# Substitutions in a minibinder against a Bacillales integrase

The target is an integrase from Bacillales, possibly a single domain of it: MEIIPVTFSHSINEFRNHLIEQNRSMNTIKSYVQDLLFLENWLFSRYSDPIMVEAITKTDIKDFESEIKINSFLSPATINRRLVSIKKWSDYLFESKYSPVNLGREISVMKVQKQNTIRWLTRQEVGRLLHAVQLTKHKNFQKGLLHETLIILLVNLGLRIEEACSLTKNSISFRNNLVNVLGKGSKHRVVPLTEKTKAHILLWLENREKDSDYILVSSKSSQLSTRAAQHILKKYSTQIGIEITPHSLRHTYCKQLADSGVGLQSIADLAGHSSMDTTRIYVTPSIKELQNALKKTEF

The starting design is a minibinder of 84 residues: SELERRMKALQDEMEDLMFRLLMLPLQLEIVEKERDELKENGEDASEQEAEMVEIRAKMEVLEEQMAEVEAQMEAVLQAMWRQQ

Predicted complex (target, then binder):
Amino acid sequence: MEIIPVTFSHSINEFRNHLIEQNRSMNTIKSYVQDLLFLENWLFSRYSDPIMVEAITKTDIKDFESEIKINSFLSPATINRRLVSIKKWSDYLFESKYSPVNLGREISVMKVQKQNTIRWLTRQEVGRLLHAVQLTKHKNFQKGLLHETLIILLVNLGLRIEEACSLTKNSISFRNNLVNVLGKGSKHRVVPLTEKTKAHILLWLENREKDSDYILVSSKSSQLSTRAAQHILKKYSTQIGIEITPHSLRHTYCKQLADSGVGLQSIADLAGHSSMDTTRIYVTPSIKELQNALKKTEF
Amino acid sequence: SELERRMKALQDEMEDLMFRLLMLPLQLEIVEKERDELKENGEDASEQEAEMVEIRAKMEVLEEQMAEVEAQMEAVLQAMWRQQ
Repeated sequence: MEIIPVTFSHSINEFRNHLIEQNRSMNTIKSYVQDLLFLENWLFSRYSDPIMVEAITKTDIKDFESEIKINSFLSPATINRRLVSIKKWSDYLFESKYSPVNLGREISVMKVQKQNTIRWLTRQEVGRLLHAVQLTKHKNFQKGLLHETLIILLVNLGLRIEEACSLTKNSISFRNNLVNVLGKGSKHRVVPLTEKTKAHILLWLENREKDSDYILVSSKSSQLSTRAAQHILKKYSTQIGIEITPHSLRHTYCKQLADSGVGLQSIADLAGHSSMDTTRIYVTPSIKELQNALKKTEF
Repeated sequence: SELERRMKALQDEMEDLMFRLLMLPLQLEIVEKERDELKENGEDASEQEAEMVEIRAKMEVLEEQMAEVEAQMEAVLQAMWRQQ
């Protein structure tokens, strides 16, 4: 009864004026407005112009939060900045009686490590991740073993998420301890397989509920989708409070090989990247030397 | 769709930039160890020090490029939302 009807666009203008009255810098105000315009653009998938603030629900905001956190297109810092903007706008809307509820009250801002460079996990952080997977295995062995296998493919073989989800039984030479990976641009590469990682894959294959040519399957599908795989990693990232992404796990693989003394061009080749842009010449190790290096660092 | 192809291209570019930026700190560690060994032996390490400066400059350029790609990905994502 005491709600003042306003459009989304008008609410942004009112919030902007509020921030001006608080003597906030023009750059800060511009950032807040841009973050809210980003939300408005998404809301047009559910509402016609003009969007009325009173029609927006907590569920709409929660769905938006889930959408941007699940899509790995945006950095965690960008996601958190935009969520903070929405929380502050939501506080203003509630206090000003433009909304009957505080739309942003349940938004969870992730802990983001302060970093200016690409992230990889420490051995301790991987240990925490694998411990969380063991807890899942205790509750649901099939689900936990799937999750463990996904993580092992990323961190011990350095696969891209798409490569892990597309990996087939024919891609693996269990006899020769090699994995033939079809990568970007339909280019193949050979990745060494250790006995430990092989045993893990075989354990999964022996225990999975659905038979398939693909290594990774779900209860619903003969092939785990990349979106489902990303959801799995996001679940653990939230559960243990550290950033876990397909890239961070693959970067962990590269970092550990570098620490074991593997030349950077060989690491790039194993990761399926173009030649390094460097004038330095690195010694190219044999397949056996690569397997030995992996044995020292693998999880 | 055109938007999906554009997003895929941007994701591929971002992955390449992220990998290159990962490898530069590792290269810097190698050069830094060489510098330290030369200095310990009383030898000239000026080439290594110059290379370290060059690597750090490359890192800054790549960080700028990553920010540009992220902005383009945001624009494509917003356009994809409008088509739904």

Every structure and outcome described here is a computational prediction, and nothing about binding has been measured.

The binder has two helices. Helix 1 lies along a largely nonpolar target surface formed by I118, W120, C254, L264, I267 and A268, next to a basic cluster of R160, K184 and R250. Helix 2 meets another part of the target, around F38, W42, F64 and F73. Each mutant is made from, and compared with, the parent sequence, meaning the best design up to that point. All substitutions are in the binder.

## 1. M18E

M18, in helix 1, rests against the target's I118, H247 and H251. With glutamate here, the mutant ranks about level with the parent sequence and is not kept. E18 still touches I118 but loses the histidines, which suggests that this methionine's histidine contacts are dispensable.

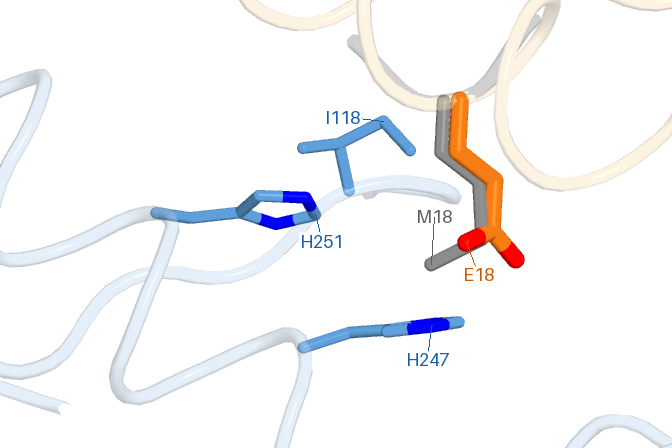
M18E is shown with target residues I118, H247 and H251, with the old side chain in gray, the new one in orange and the target's residues in blue. Dashes in these pictures mark polar contacts in a single prediction; the text goes by what most predictions agree on, which may be fewer bonds.

## 2. Q11K

Q11, earlier in helix 1, leans on the target's F73. Substituting lysine leaves the ranking essentially unchanged, so glutamine stays. K11 only grazes the ring. Elsewhere, binder F19 reaches target C254, while binder E70 loses a hydrogen bond to target S75. The new charge finds no partner, and the other shifts may offset each other.

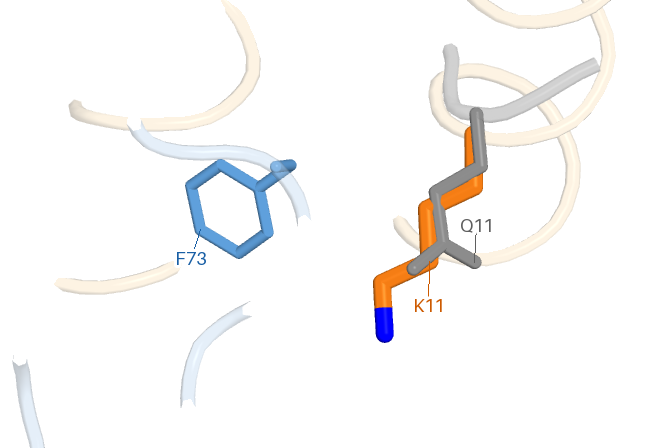
Q11K is shown beside target residue F73.

## 3. Q78G

Q78, in helix 2, contacts the target's F38 and N41, and its backbone forms a hydrogen bond with N41. The glycine mutant ranks higher and becomes the parent sequence.

G78 makes only glancing contact with N41, but the surrounding interface rearranges. Binder R82 meets target F44, binder F19 meets C254, and binder M14 takes over from M7 and L77 against target F73. The hydrogen bond from binder E70 to S75 is lost. Glycine usually destabilizes a helix, so one possible explanation is that removing the side chain lets helix 2 settle differently against the target.

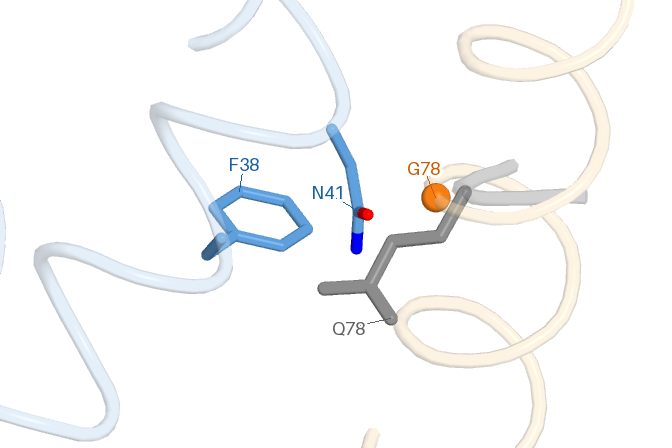
Q78G is shown with target residues F38 and N41.

## 4. L22F and E63K

L22, in the middle of helix 1, sits against the target's W120, H251 and C254, whereas E63, in helix 2, has no consistent partner on the target. Together the substitutions rank higher, and both are carried forward.

F22 keeps the leucine's contacts and adds I118 and K255, while K63 stays out of the interface. Binder R20 gains a salt bridge to target D277. Binder E29 loses both its salt bridge to K255 and its unfavorable proximity to D259, and binder L26 leaves A258. An aromatic ring is chemically suited to this pocket, but the gain cannot be assigned to either substitution alone.

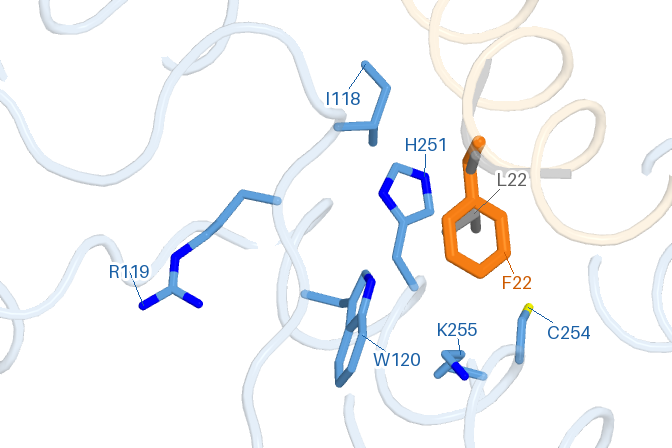
L22F is shown with target residues I118, R119, W120, H251, C254 and K255.

## 5. R20P

R20, in helix 1, lies against the target's H273 and forms the salt bridge with D277. Proline in its place ranks lower, and arginine is retained. P20 has no persistent target contact, and new interactions elsewhere, including a salt bridge from binder D16 to target K184, do not compensate. The likely costs are the lost arginine contacts and strain in the helix, since proline cannot donate a backbone hydrogen bond.

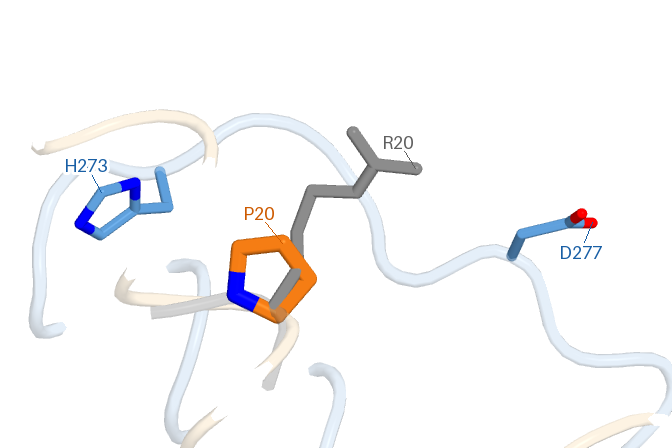
R20P is shown with target residues H273 and D277.

## 6. P25I

P25 lies within helix 1 and makes no regular contact with the target. The isoleucine mutant ranks higher and replaces the parent sequence.

I25 nestles against the target's I118 and W120, extending the nonpolar surface beside binder F22. Binder E29 recovers its salt bridge to K255, binder F19 touches R250, and binder M7 returns to target F73. The substitution probably helps both by adding hydrophobic contact and by restoring a backbone hydrogen bond in the helix.

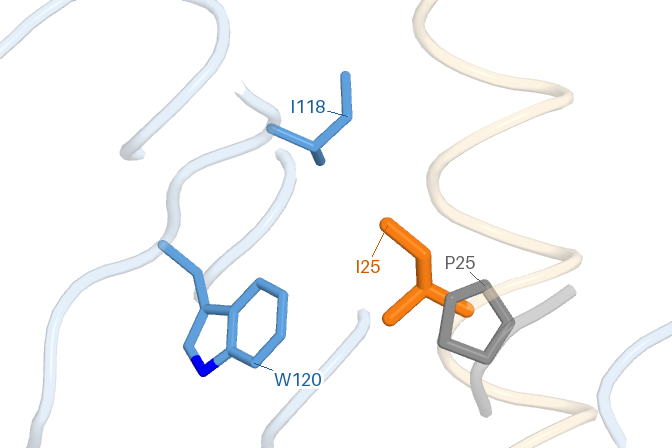
P25I is shown with target residues I118 and W120.

## 7. E15L

In the parent sequence, E15 of helix 1 forms a salt bridge with the target's K184 and touches H247. Leucine ranks far lower and is discarded. The prediction cannot place this mutant reliably on the target, so no new contacts can be described. In the starting design E15 pairs with the target's R160 and R250, which suggests that it anchors the helix in the basic cluster, where a nonpolar side chain would leave positive charges unmatched.

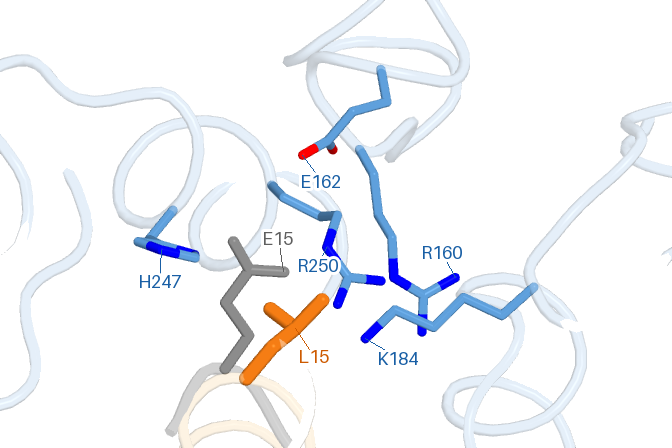
E15L is shown, with the mutant overlaid on the parent's pose, among target residues R160, E162, K184, H247 and R250.

## 8. Q11M

Q11, still in contact with the target's F73, is now replaced by methionine. The ranking hardly moves, and the parent sequence stands. Like the earlier lysine, M11 merely brushes the ring. With polar, charged and nonpolar side chains ranking alike, this position appears to contribute little.

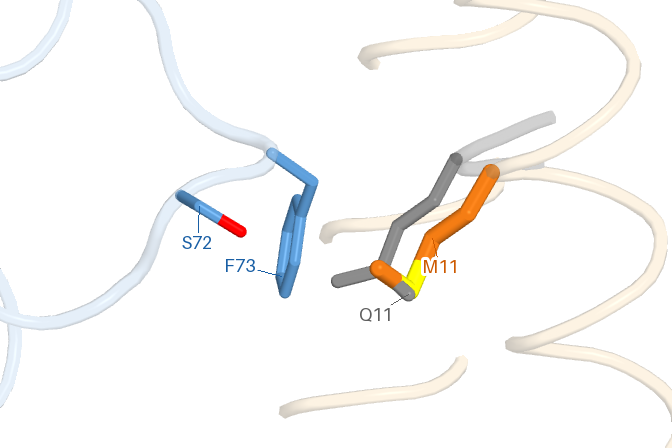
Q11M is shown with target residues S72 and F73.

## 9. M7V

M7, near the start of helix 1, also touches the target's F73. Valine ranks neither higher nor lower to any clear degree and is not adopted. The shorter V7 loses the contact, but binder M14 moves against F73, which may compensate. Binder D12 approaches the like-charged target E162, binder Q84 reaches S45, and binder W81 loses I68, with no evident net effect.

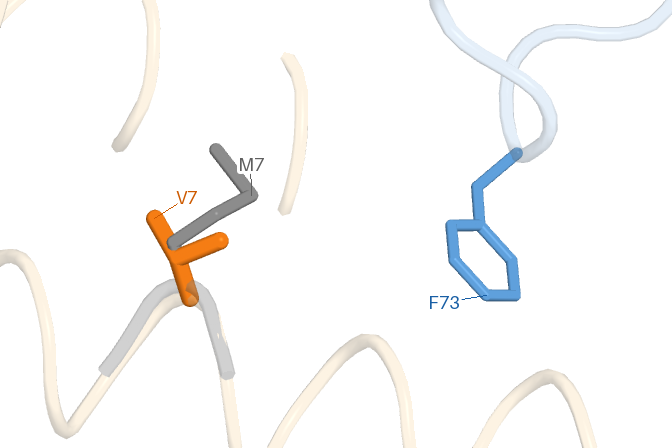
M7V is shown beside target residue F73.

## 10. K58R and W81F

Both positions are in helix 2. K58 forms a salt bridge with the target's D277, and W81 fills a site lined by F38, N41, W42, F64, E67 and I68. This mutant ranks about the same as the parent sequence, so neither substitution is kept.

R58 only skims the target's D277, T278 and T279, while the smaller F81 retains F38, W42 and E67. Meanwhile, binder residues M23, L24 and Q27 gain contacts with A268, D277 and T278, respectively. These may balance the losses, though the separate effects of the substitutions are unknown.

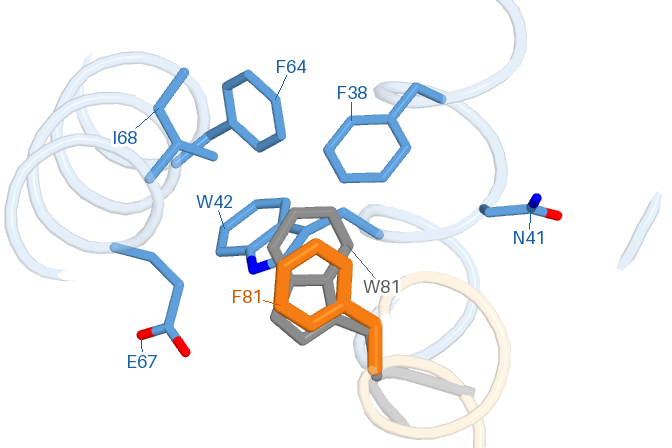
W81F is shown with target residues F38, N41, W42, F64, E67 and I68.

## 11. A67P

A67, in helix 2, has no lasting contact with the target. With proline here the design ranks higher, and it becomes the parent sequence.

P67 does not engage the target either. Binder M14 replaces M7 against target F73, and binder Q84 reaches S45, but similar shifts accompany M7V without benefit. The contacts therefore do not explain the result. Proline might bend helix 2 favorably, although this is speculation.

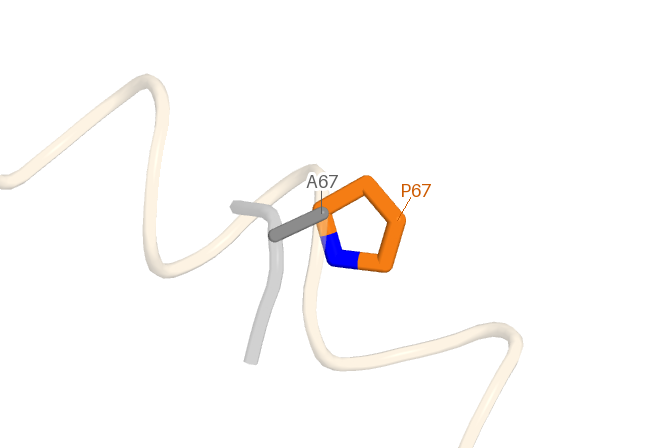
A67P is shown, with no target residue near enough to be drawn.

## 12. M18I and F19S

In helix 1, M18 touches the target's I118 and H247, and its neighbor F19 lies among C254, A268, A271 and H273. The pair of substitutions ranks far lower and is dropped.

I18 makes only faint contact with the target. S19 forms hydrogen bonds with the target's R250 and H273 but gives up C254, A268 and A271. Because position 18 tolerates glutamate in an earlier background, the loss of the phenyl ring from its nonpolar pocket is the more likely cause. Neither substitution is tested alone, however, and the branched isoleucine may contribute.

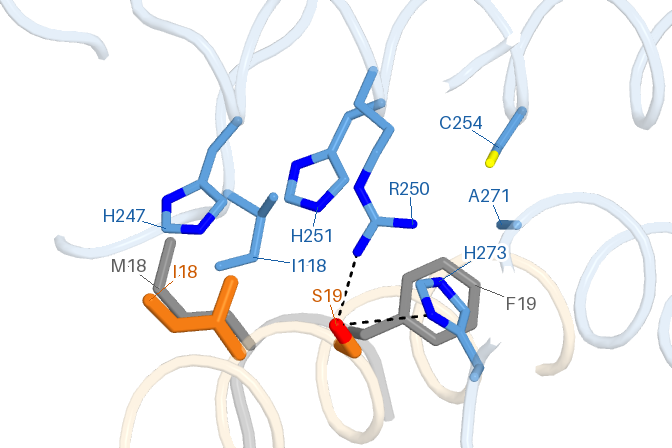
M18I and F19S are shown with target residues I118, H247, R250, H251, C254, A271 and H273.

## 13. F22L

F22 contacts the target's I118, W120, H251, C254 and K255, and this substitution restores the original leucine. The two versions rank about equally, and phenylalanine remains.

L22 keeps all of these partners except K255. Binder L26 picks up K255 and A258, while binder M23 loses L264. The pocket seems to accept either large hydrophobic residue, at least with I25 alongside. This result also cautions against crediting the gain in mutant 4 to L22F alone.

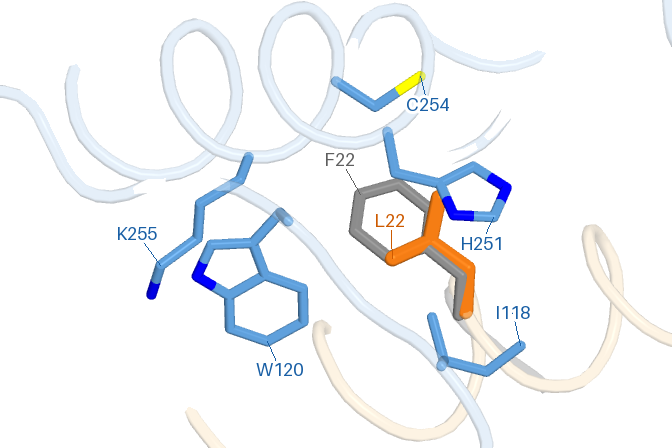
F22L is shown with target residues I118, W120, H251, C254 and K255.

## 14. L21P

L21, in helix 1, rests on the target's I118. The proline mutant ranks lower, leaving the parent sequence in place. P21 still touches I118, and the other changes are minor: binder Q11 leaves target F73, and binder E74 lies against target R82. Since the local contact survives, distortion of the helix is the more plausible cause, consistent with the results at positions 20 and 25.

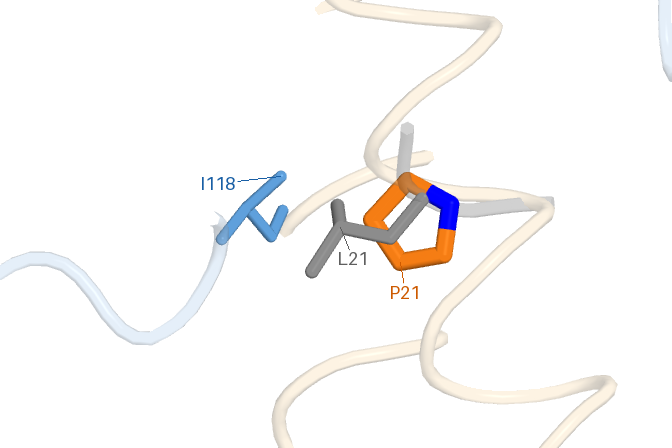
L21P is shown beside target residue I118.

## Final design

The best design is mutant 11, which carries L22F, P25I, E63K, A67P and Q78G: SELERRMKALQDEMEDLMFRLFMLILQLEIVEKERDELKENGEDASEQEAEMVEIRAKMEVLKEQMPEVEAQMEAVLGAMWRQQ

It ranks far higher than the starting design, and its interface is predicted with confidence.

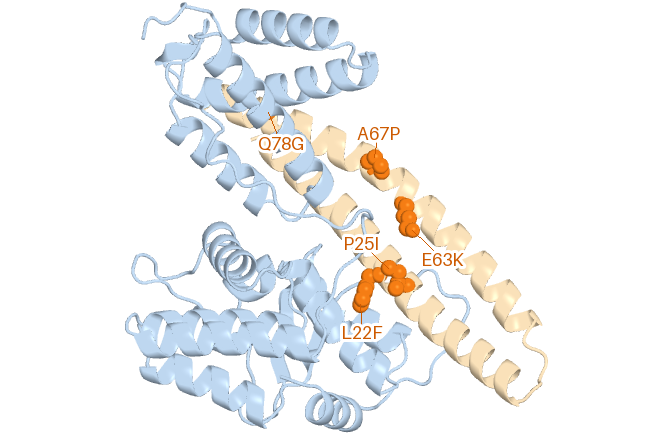
The final complex is shown with the target in pale blue, the binder in pale orange and the side chains that differ from the starting design as orange spheres.

## What the predictions favor

The predictions favor a continuous helix 1 with an acidic anchor and a hydrophobic face. Binder E15 pairs with the target's R160, K184 and R250, and glutamate is strongly preferred over leucine there. Binder F19 covers C254, A268 and A271, where a large nonpolar side chain appears important. Phenylalanine or leucine at position 22 and isoleucine at 25 suit the target surface around I118 and W120. Binder M23, L26 and I30 continue this face toward L264, although they are not varied here.

On helix 2, an aromatic residue at position 81 occupies the site by the target's F38 and W42, and binder E51 and E74 form salt bridges with target R280 and R82. Glycine is favored over glutamine at 78 and proline over alanine at 67, for uncertain reasons that may not transfer to other designs. Binder positions 7 and 11 tolerate the substitutions tried, and position 18 accepts glutamate.

The changes to avoid are removing the charge at position 15, combining serine at 19 with isoleucine at 18, and placing proline at 20, 21 or 25 in the stretch of helix 1 that carries the interface.